Scientist: The target is an archaeal DUF3368 domain-containing protein, or possibly one domain of it: MIVDSTVLISLGNIGKLDLLSECVIPEKVIKEVTKEPAKSALNSLKFRLIIPSTKSRRKALEILGDEEETGDSDVVAALIENPHYVVATDDRRIRNVCKALGGKVTGTLGIVIHSAKTGKIAKSEALEIVKQLDASGFRMSLELYEKVKEILDRI

The starting design is a 94-residue minibinder: QEPETETDKIQKKLEEYLKKNKGKSLEEILKELKDSKDEEKKDLYEFLENLLDLFKSIAGDVSEEGKKSAKNFFRNNIIIPKEILEAFLKLIDN

This is the structural model for those sequences.
Amino acid sequence: MIVDSTVLISLGNIGKLDLLSECVIPEKVIKEVTKEPAKSALNSLKFRLIIPSTKSRRKALEILGDEEETGDSDVVAALIENPHYVVATDDRRIRNVCKALGGKVTGTLGIVIHSAKTGKIAKSEALEIVKQLDASGFRMSLELYEKVKEILDRI
Amino acid sequence: QEPETETDKIQKKLEEYLKKNKGKSLEEILKELKDSKDEEKKDLYEFLENLLDLFKSIAGDVSEEGKKSAKNFFRNNIIIPKEILEAFLKLIDN
Repeated sequence: MIVDSTVLISLGNIGKLDLLSECVIPEKVIKEVTKEPAKSALNSLKFRLIIPSTKSRRKALEILGDEEETGDSDVVAALIENPHYVVATDDRRIRNVCKALGGKVTGTLGIVIHSAKTGKIAKSEALEIVKQLDASGFRMSLELYEKVKEILDRI
Repeated sequence: QEPETETDKIQKKLEEYLKKNKGKSLEEILKELKDSKDEEKKDLYEFLENLLDLFKSIAGDVSEEGKKSAKNFFRNNIIIPKEILEAFLKLIDN
């Protein structure tokens, strides 16, 4: 799973980066996680690094219409090189671009739900994590919250 | 298991190269890779330089906390010999 800075920050801010298993993180994404507590949490996380090629990075910039390499362009470049990987991002633009490239996309809430479905965490713990995300400033409509609660109740 | 990435392949090739060149200093290794006309060794040079730049970025202001963070990150996530990691630490101490 290719993970972007939005997911790393959201989970890192509540001390739940341990929900990430077998994740791949692009170089420019690592460099963007500069604020505590996510910065220190990331430095203790076990993950696989990806450094996209110059060719893939250039193509990603062209697709995004961006001029400078960032975590966003590195996520897209990583997907171009690894088209079967799921991309974990909460950024609407990056989600849309990755889907248009034929990639599968998830986000922070999708990771929490999957962790509960696989038994990595109890559904009561997943609900507590959703409340922690909301309290930490993760944007979540009442409608989205009720949908997530409904999904978790059916586990 | 997720498939092996191009970065994973290069990390394995670098690990193999460094094992075969145990006892050489980081400077000797970088010079040999940089001066080579072999495309694979040029790729190894660029990757090793990228790792050093990443190490410096994580270390930040070269404080004891910054050095500890960079060391822990590399021990957890990057396959390089301990001797090369120590050479990275020495380079940023300047």

Where do they meet?

Colleague: The binder's N-terminal loop and first helix lie against the target's Arg48, Ile50 and Tyr85. Its third and fourth helices cover the target's Ile30, Phe47, Leu49 and Ile51. All structures and outcomes here are computed, not measured. Each variant is compared with the reference, the best design so far.

Scientist: What does E4L/T5L/N76V do?

Colleague: Computed binding goes down. The binder's Thr5 rests against target Ile50, Asn82 and Tyr85, while its Glu4 and Asn76 only graze the surface. All three become hydrophobic, but the variant has no reliable pose to show which matters.

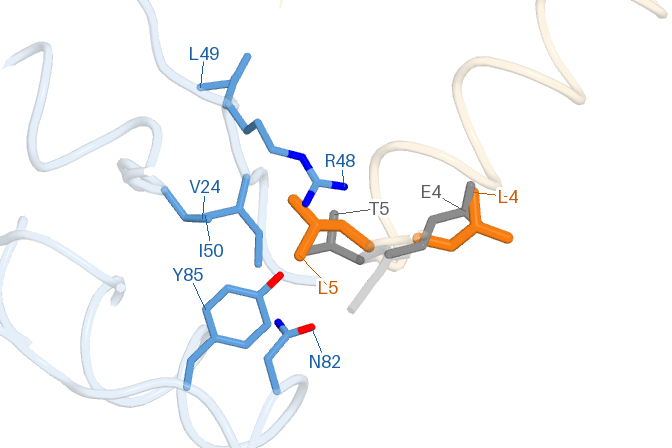
T5L and E4L near target Arg48, Ile50 and Tyr85, with old side chains gray, new ones orange and target residues blue. Only one of the repeated predictions is pictured each time, with dashes for its possible hydrogen bonds; the text follows the consensus of the predictions, so the two can differ.

Scientist: And E4D/F47G?

Colleague: Predicted affinity falls. The binder's Phe47 leans on target Ile51, and glycine both removes that ring and tends to loosen a helix. That seems likelier to matter than shortening the peripheral Glu4, though the placement is too uncertain to tell.

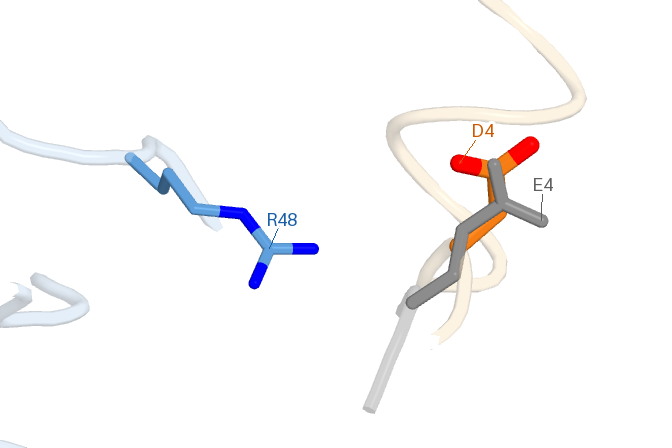
E4D beside target Arg48.

Scientist: How about P3Q/E4L/N77L?

Colleague: It is computed to be unfavorable, with no dependable pose. The binder's Pro3 sits against target Tyr85, and its Asn77 hydrogen-bonds to the backbone of target Leu45. Glutamine lacks proline's rigidity, and leucine's side chain cannot hydrogen-bond, so either could contribute.

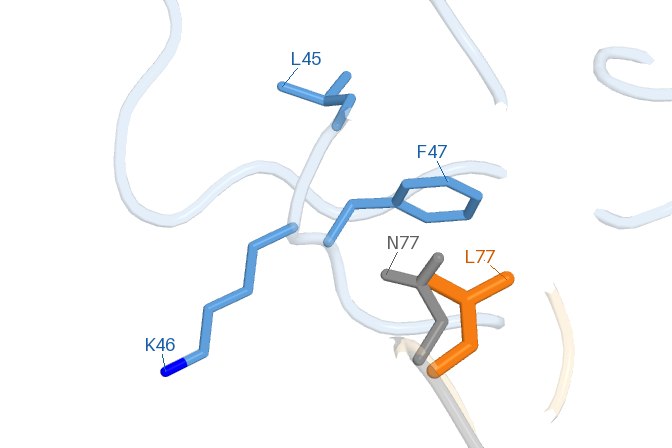
N77L with target Leu45, Lys46 and Phe47.

Scientist: What happens with E2D/E4Q/F73E?

Colleague: Computed binding goes down sharply. The binder's Glu2 forms a salt bridge with target Arg48, and its Phe73 nestles against target Ile30 and Phe47. The new arrangement is unresolved, but a charge on that greasy patch is plausibly costly.

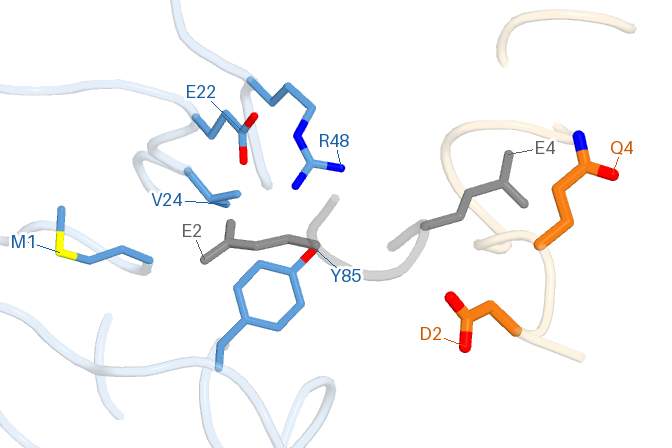
E2D and E4Q, laid onto the reference pose, near target Met1, Arg48 and Tyr85.

Scientist: What about P3D/I78V?

Colleague: It is predicted to be neutral, so the reference stays. The binder's Asp3 makes a backbone hydrogen bond to target Arg48 in place of proline's contacts with target Tyr85. Its Val78 only brushes target Leu49, where isoleucine fits snugly. Both positions apparently allow some variation.

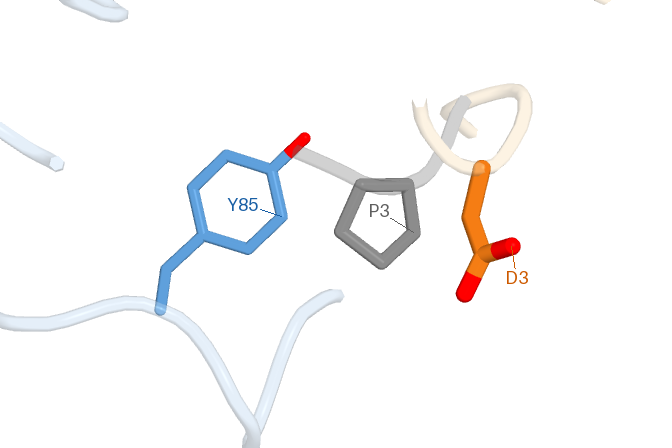
P3D beside target Tyr85.

Scientist: And T7W/I78Q?

Colleague: Predicted affinity falls steeply, and no clear pose emerges. The binder's Thr7 touches target Ile50 and hydrogen-bonds to the backbone of target Ile51. Tryptophan may be too bulky there, while glutamine puts a polar group against target Leu49.

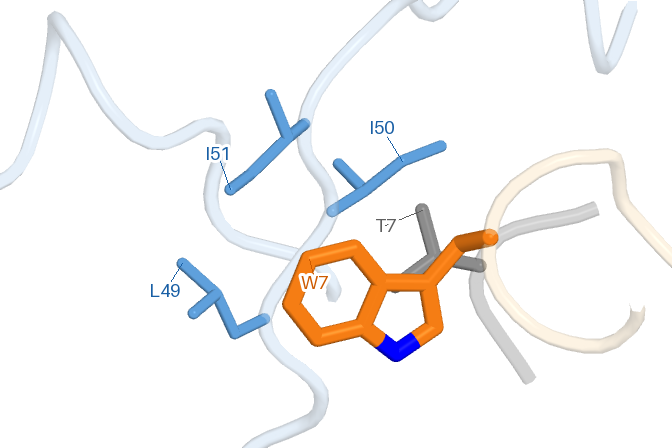
T7W with target Leu49, Ile50 and Ile51.

Scientist: What comes of F47L/L54R/F73W?

Colleague: It is predicted to diminish binding greatly. Three hydrophobic binder contacts change together, including Leu54, which lies against target Glu27, Lys31 and Leu49. Arginine might suit the glutamate but clash with the lysine's charge. Without a trustworthy pose, that remains conjecture.

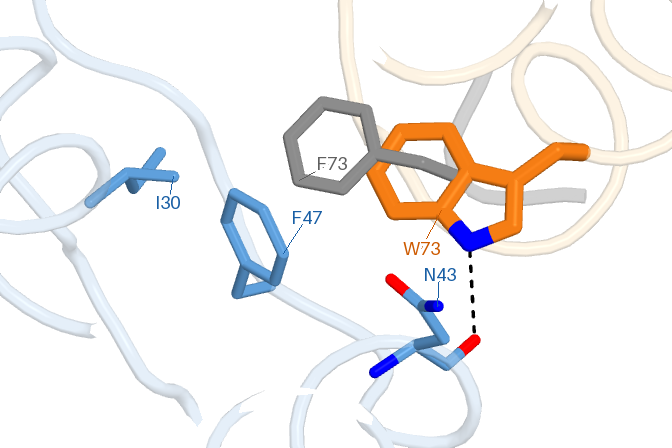
F73W with target Ile30, Asn43 and Phe47.

Scientist: How does T5Q/T7F/N50V fare?

Colleague: It is computed to be strongly unfavorable. Both binder threonines flanking target Ile50 grow larger, and the binder's Asn50, against target Ile51, loses its amide. Crowding and loss of Thr7's hydrogen bond are possible causes, but the docking is uncertain.

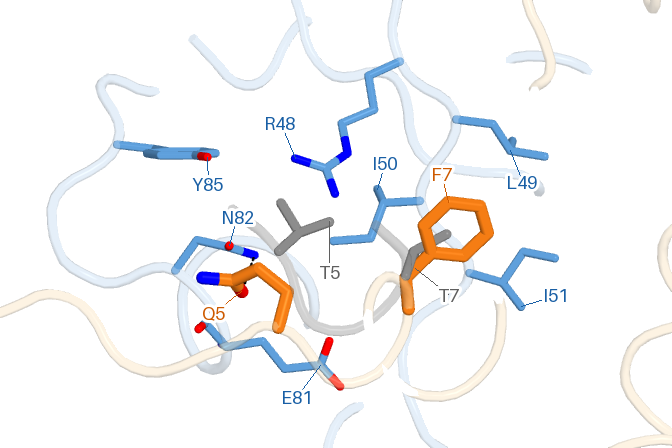
T7F and T5Q near target Ile50, Ile51, Asn82 and Tyr85.

Scientist: And T7V/L54D/F73L?

Colleague: Computed binding goes far down, leaving no settled pose. Valine keeps the shape of the binder's Thr7 but lacks its hydroxyl. Aspartate brings negative charge toward target Glu27, and leucine offers target Phe47 less surface. Any of these could be responsible.

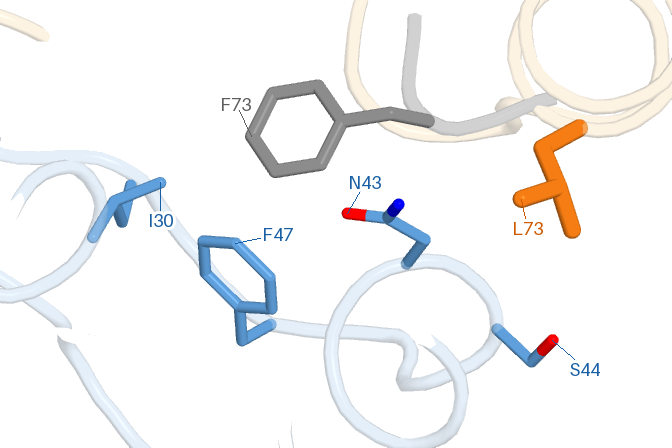
F73L, laid onto the reference pose, with target Ile30 and Phe47.

Scientist: What does D8E/N72D/L89V do?

Colleague: Predicted affinity is essentially unchanged, and the edits are not kept. The binder's Glu8 preserves aspartate's salt bridge with target Arg48. Binder positions 72 and 89 make no lasting target contact before or after.

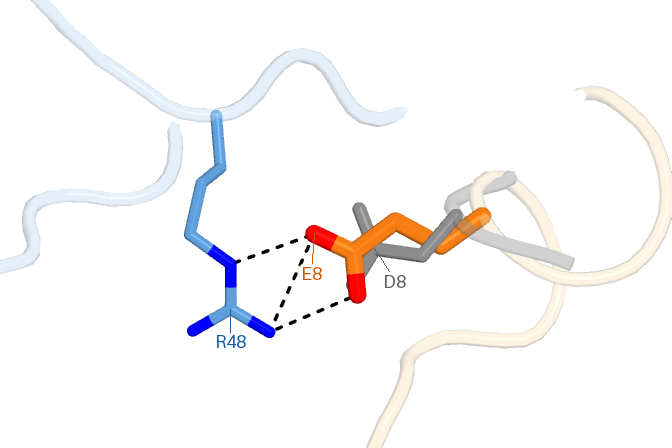
D8E beside target Arg48.

Scientist: What about T7F/D8Q/N77M?

Colleague: It is predicted to be highly deleterious. The binder gives up the hydroxyl, carboxylate and amide that engage target Ile51, Arg48 and Leu45, respectively. Losing three polar anchors could explain why no convincing pose remains.

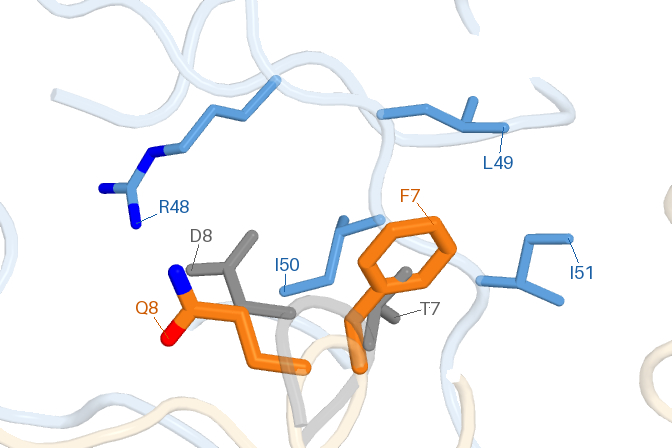
T7F and D8Q with target Arg48, Ile50 and Ile51.

Scientist: And E2M/E27K/I79V?

Colleague: Predicted affinity rises greatly, and this becomes the reference. The binder's Met2 trades glutamate's bonds to target Arg48 and Met1 for contact with target Glu22, still touching target Tyr85. Binder position 27 stays off the interface. Its Val79, unlike the isoleucine, settles against target Lys46, Phe47 and Arg48, pairing backbone to backbone with that phenylalanine.

Nearby, the binder's Asn76 and Asn77 gain hydrogen bonds involving target Lys46, Leu42 and Phe47, although Asn77 and Ile78 lose some packing. The smaller valine may let this loop seat more closely, but no variant isolates it.

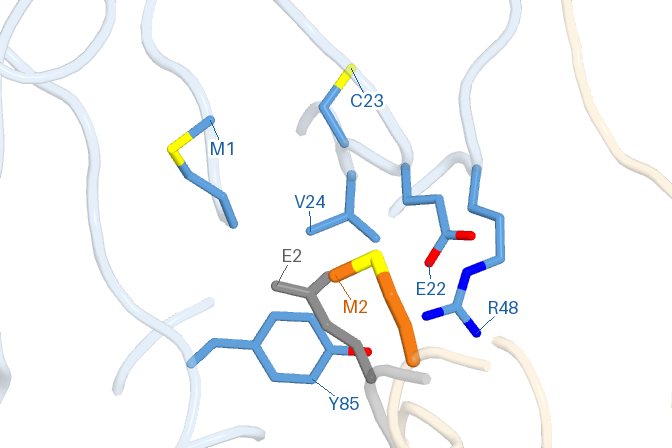
E2M near target Met1, Glu22, Arg48 and Tyr85.

Scientist: How about D8E/S25P?

Colleague: It is predicted to boost binding, so both edits are carried forward. The binder's Glu8 keeps the bridge to target Arg48, and its Pro25 lies away from the target. Elsewhere, binder Ile78 regains target Leu49, and binder Asp53 pairs with target Lys31 despite nearing target Glu27. Proline might stiffen its loop, but D8E also appeared in a neutral variant, and the contacts don't settle the credit.

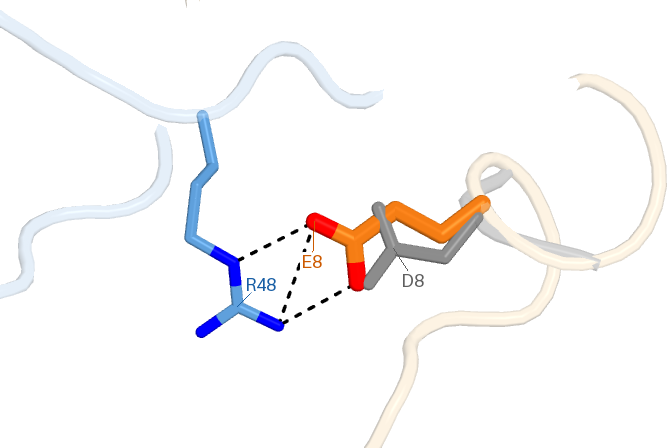
D8E with target Arg48.

Scientist: What happens with T5H/E8W/L51F?

Colleague: Computed binding goes down steeply. The binder's His5 loses threonine's contacts, and its Trp8 lies against target Arg48 without a salt bridge. Binder Met2 loses target Tyr85, and Pro3 loses its backbone hydrogen bonds. The binder's Phe51 covers target Leu49 and Ile51 better than leucine does, apparently too little to offset a loosened N-terminus.

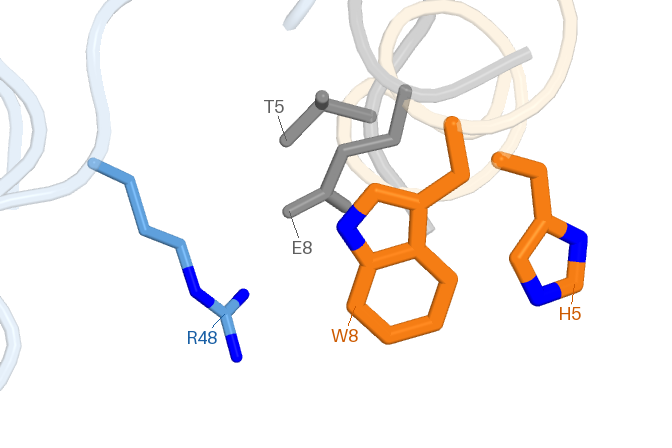
T5H and E8W near target Arg48, with the old binder laid onto the new pose.

Scientist: And E6G/F73L?

Colleague: The pair is computed to be very unfavorable. In the reference, binder Glu6 touches target Glu81 and makes a backbone hydrogen bond to target Asn82; glycine does neither. Binder Leu73 keeps target Phe47 but no longer reaches target Leu42. A few contacts form elsewhere, while the binder's hydrogen bonds to target Thr54 and Arg57 disappear, suggesting a wider shift.

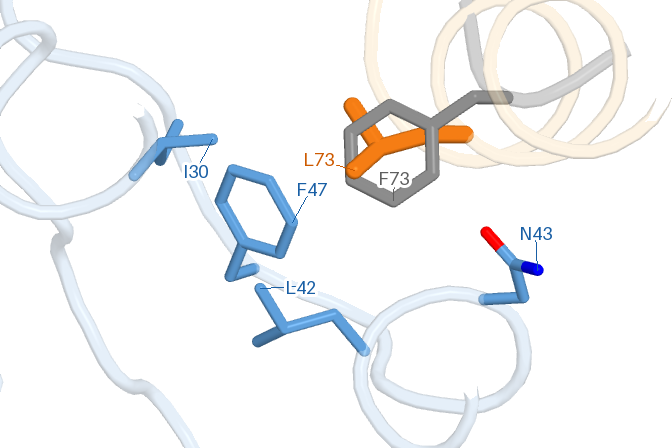
F73L with target Ile30, Leu42, Asn43 and Phe47.

Scientist: What about E46L/L51F/D53E?

Colleague: Predicted affinity falls. The binder's Leu46 cannot make glutamate's hydrogen bond to target Thr54, and its Glu53 loses aspartate's salt bridge with target Lys31. Binder Phe51 again adds packing, which seemingly doesn't repay those polar losses.

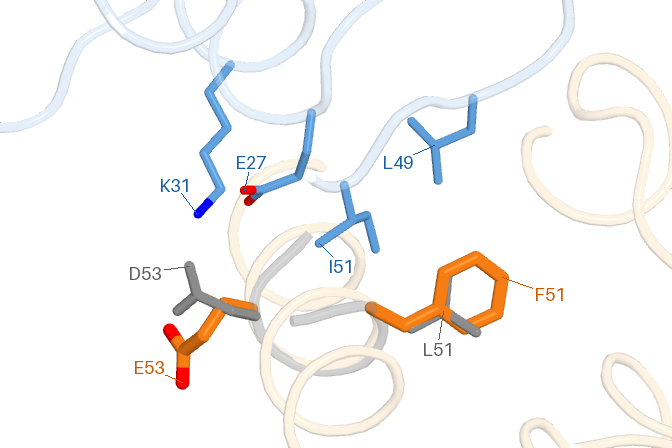
D53E and L51F near target Glu27, Lys31, Leu49 and Ile51.

Scientist: And E46R/L54R?

Colleague: It is predicted to diminish binding severely, with no credible pose. The binder loses the carboxylate that bonds to target Thr54 and the leucine lying against target Glu27, Ile30 and Leu49. Two long, positive side chains may fit poorly near target Lys31 and Arg57.

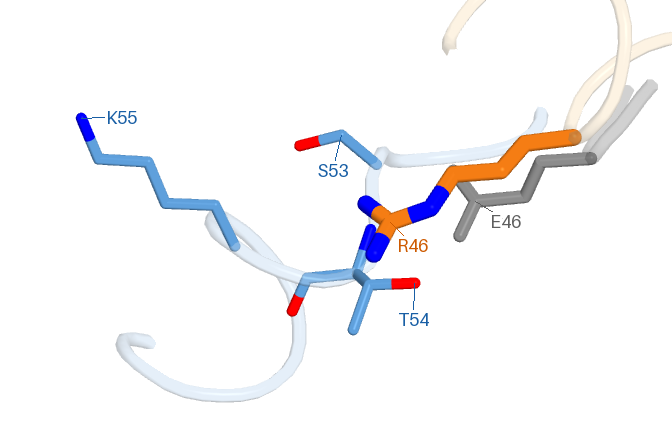
E46R, laid onto the reference pose, with target Ser53, Thr54 and Lys55.

Scientist: Which design comes out best overall?

Colleague: The one carrying E2M/D8E/S25P/E27K/I79V, with a confidently modelled interface and predicted binding far above the start: QMPETETEKIQKKLEEYLKKNKGKPLKEILKELKDSKDEEKKDLYEFLENLLDLFKSIAGDVSEEGKKSAKNFFRNNIVIPKEILEAFLKLIDN

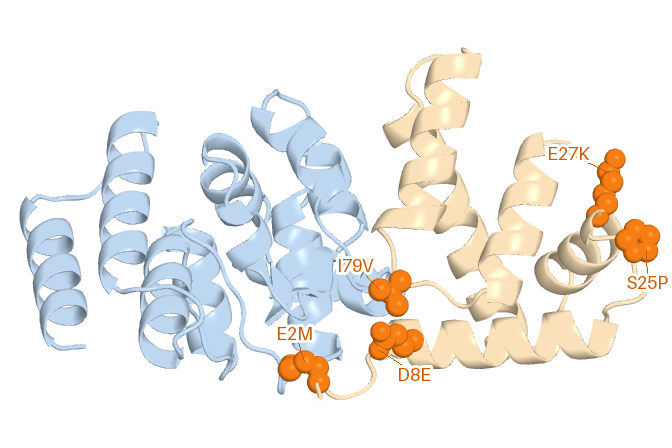
The final complex, with the target pale blue, the binder pale orange and side chains that differ from the start as orange spheres.

Scientist: So what does this target want from a binder?

Colleague: The predictions favor close contact along the target's stretch from Lys46 to Ile51. On the binder, that means Val79 and Asn77 pairing with the backbone of target Phe47, and hydrophobic Phe47, Leu54 and Phe73 covering target Ile51, Leu49 and Phe47, respectively. They also favor small threonines at binder positions 5 and 7, an acid at 8 for target Arg48, and binder Glu46 and Asp53 for target Thr54 and Lys31.

They disfavor bulk at binder positions 5 and 7, charge at 54 or 73, glycine in the contacting helices, and trading polar anchors for hydrophobic surface. Since every variant combines edits, these preferences remain inferences.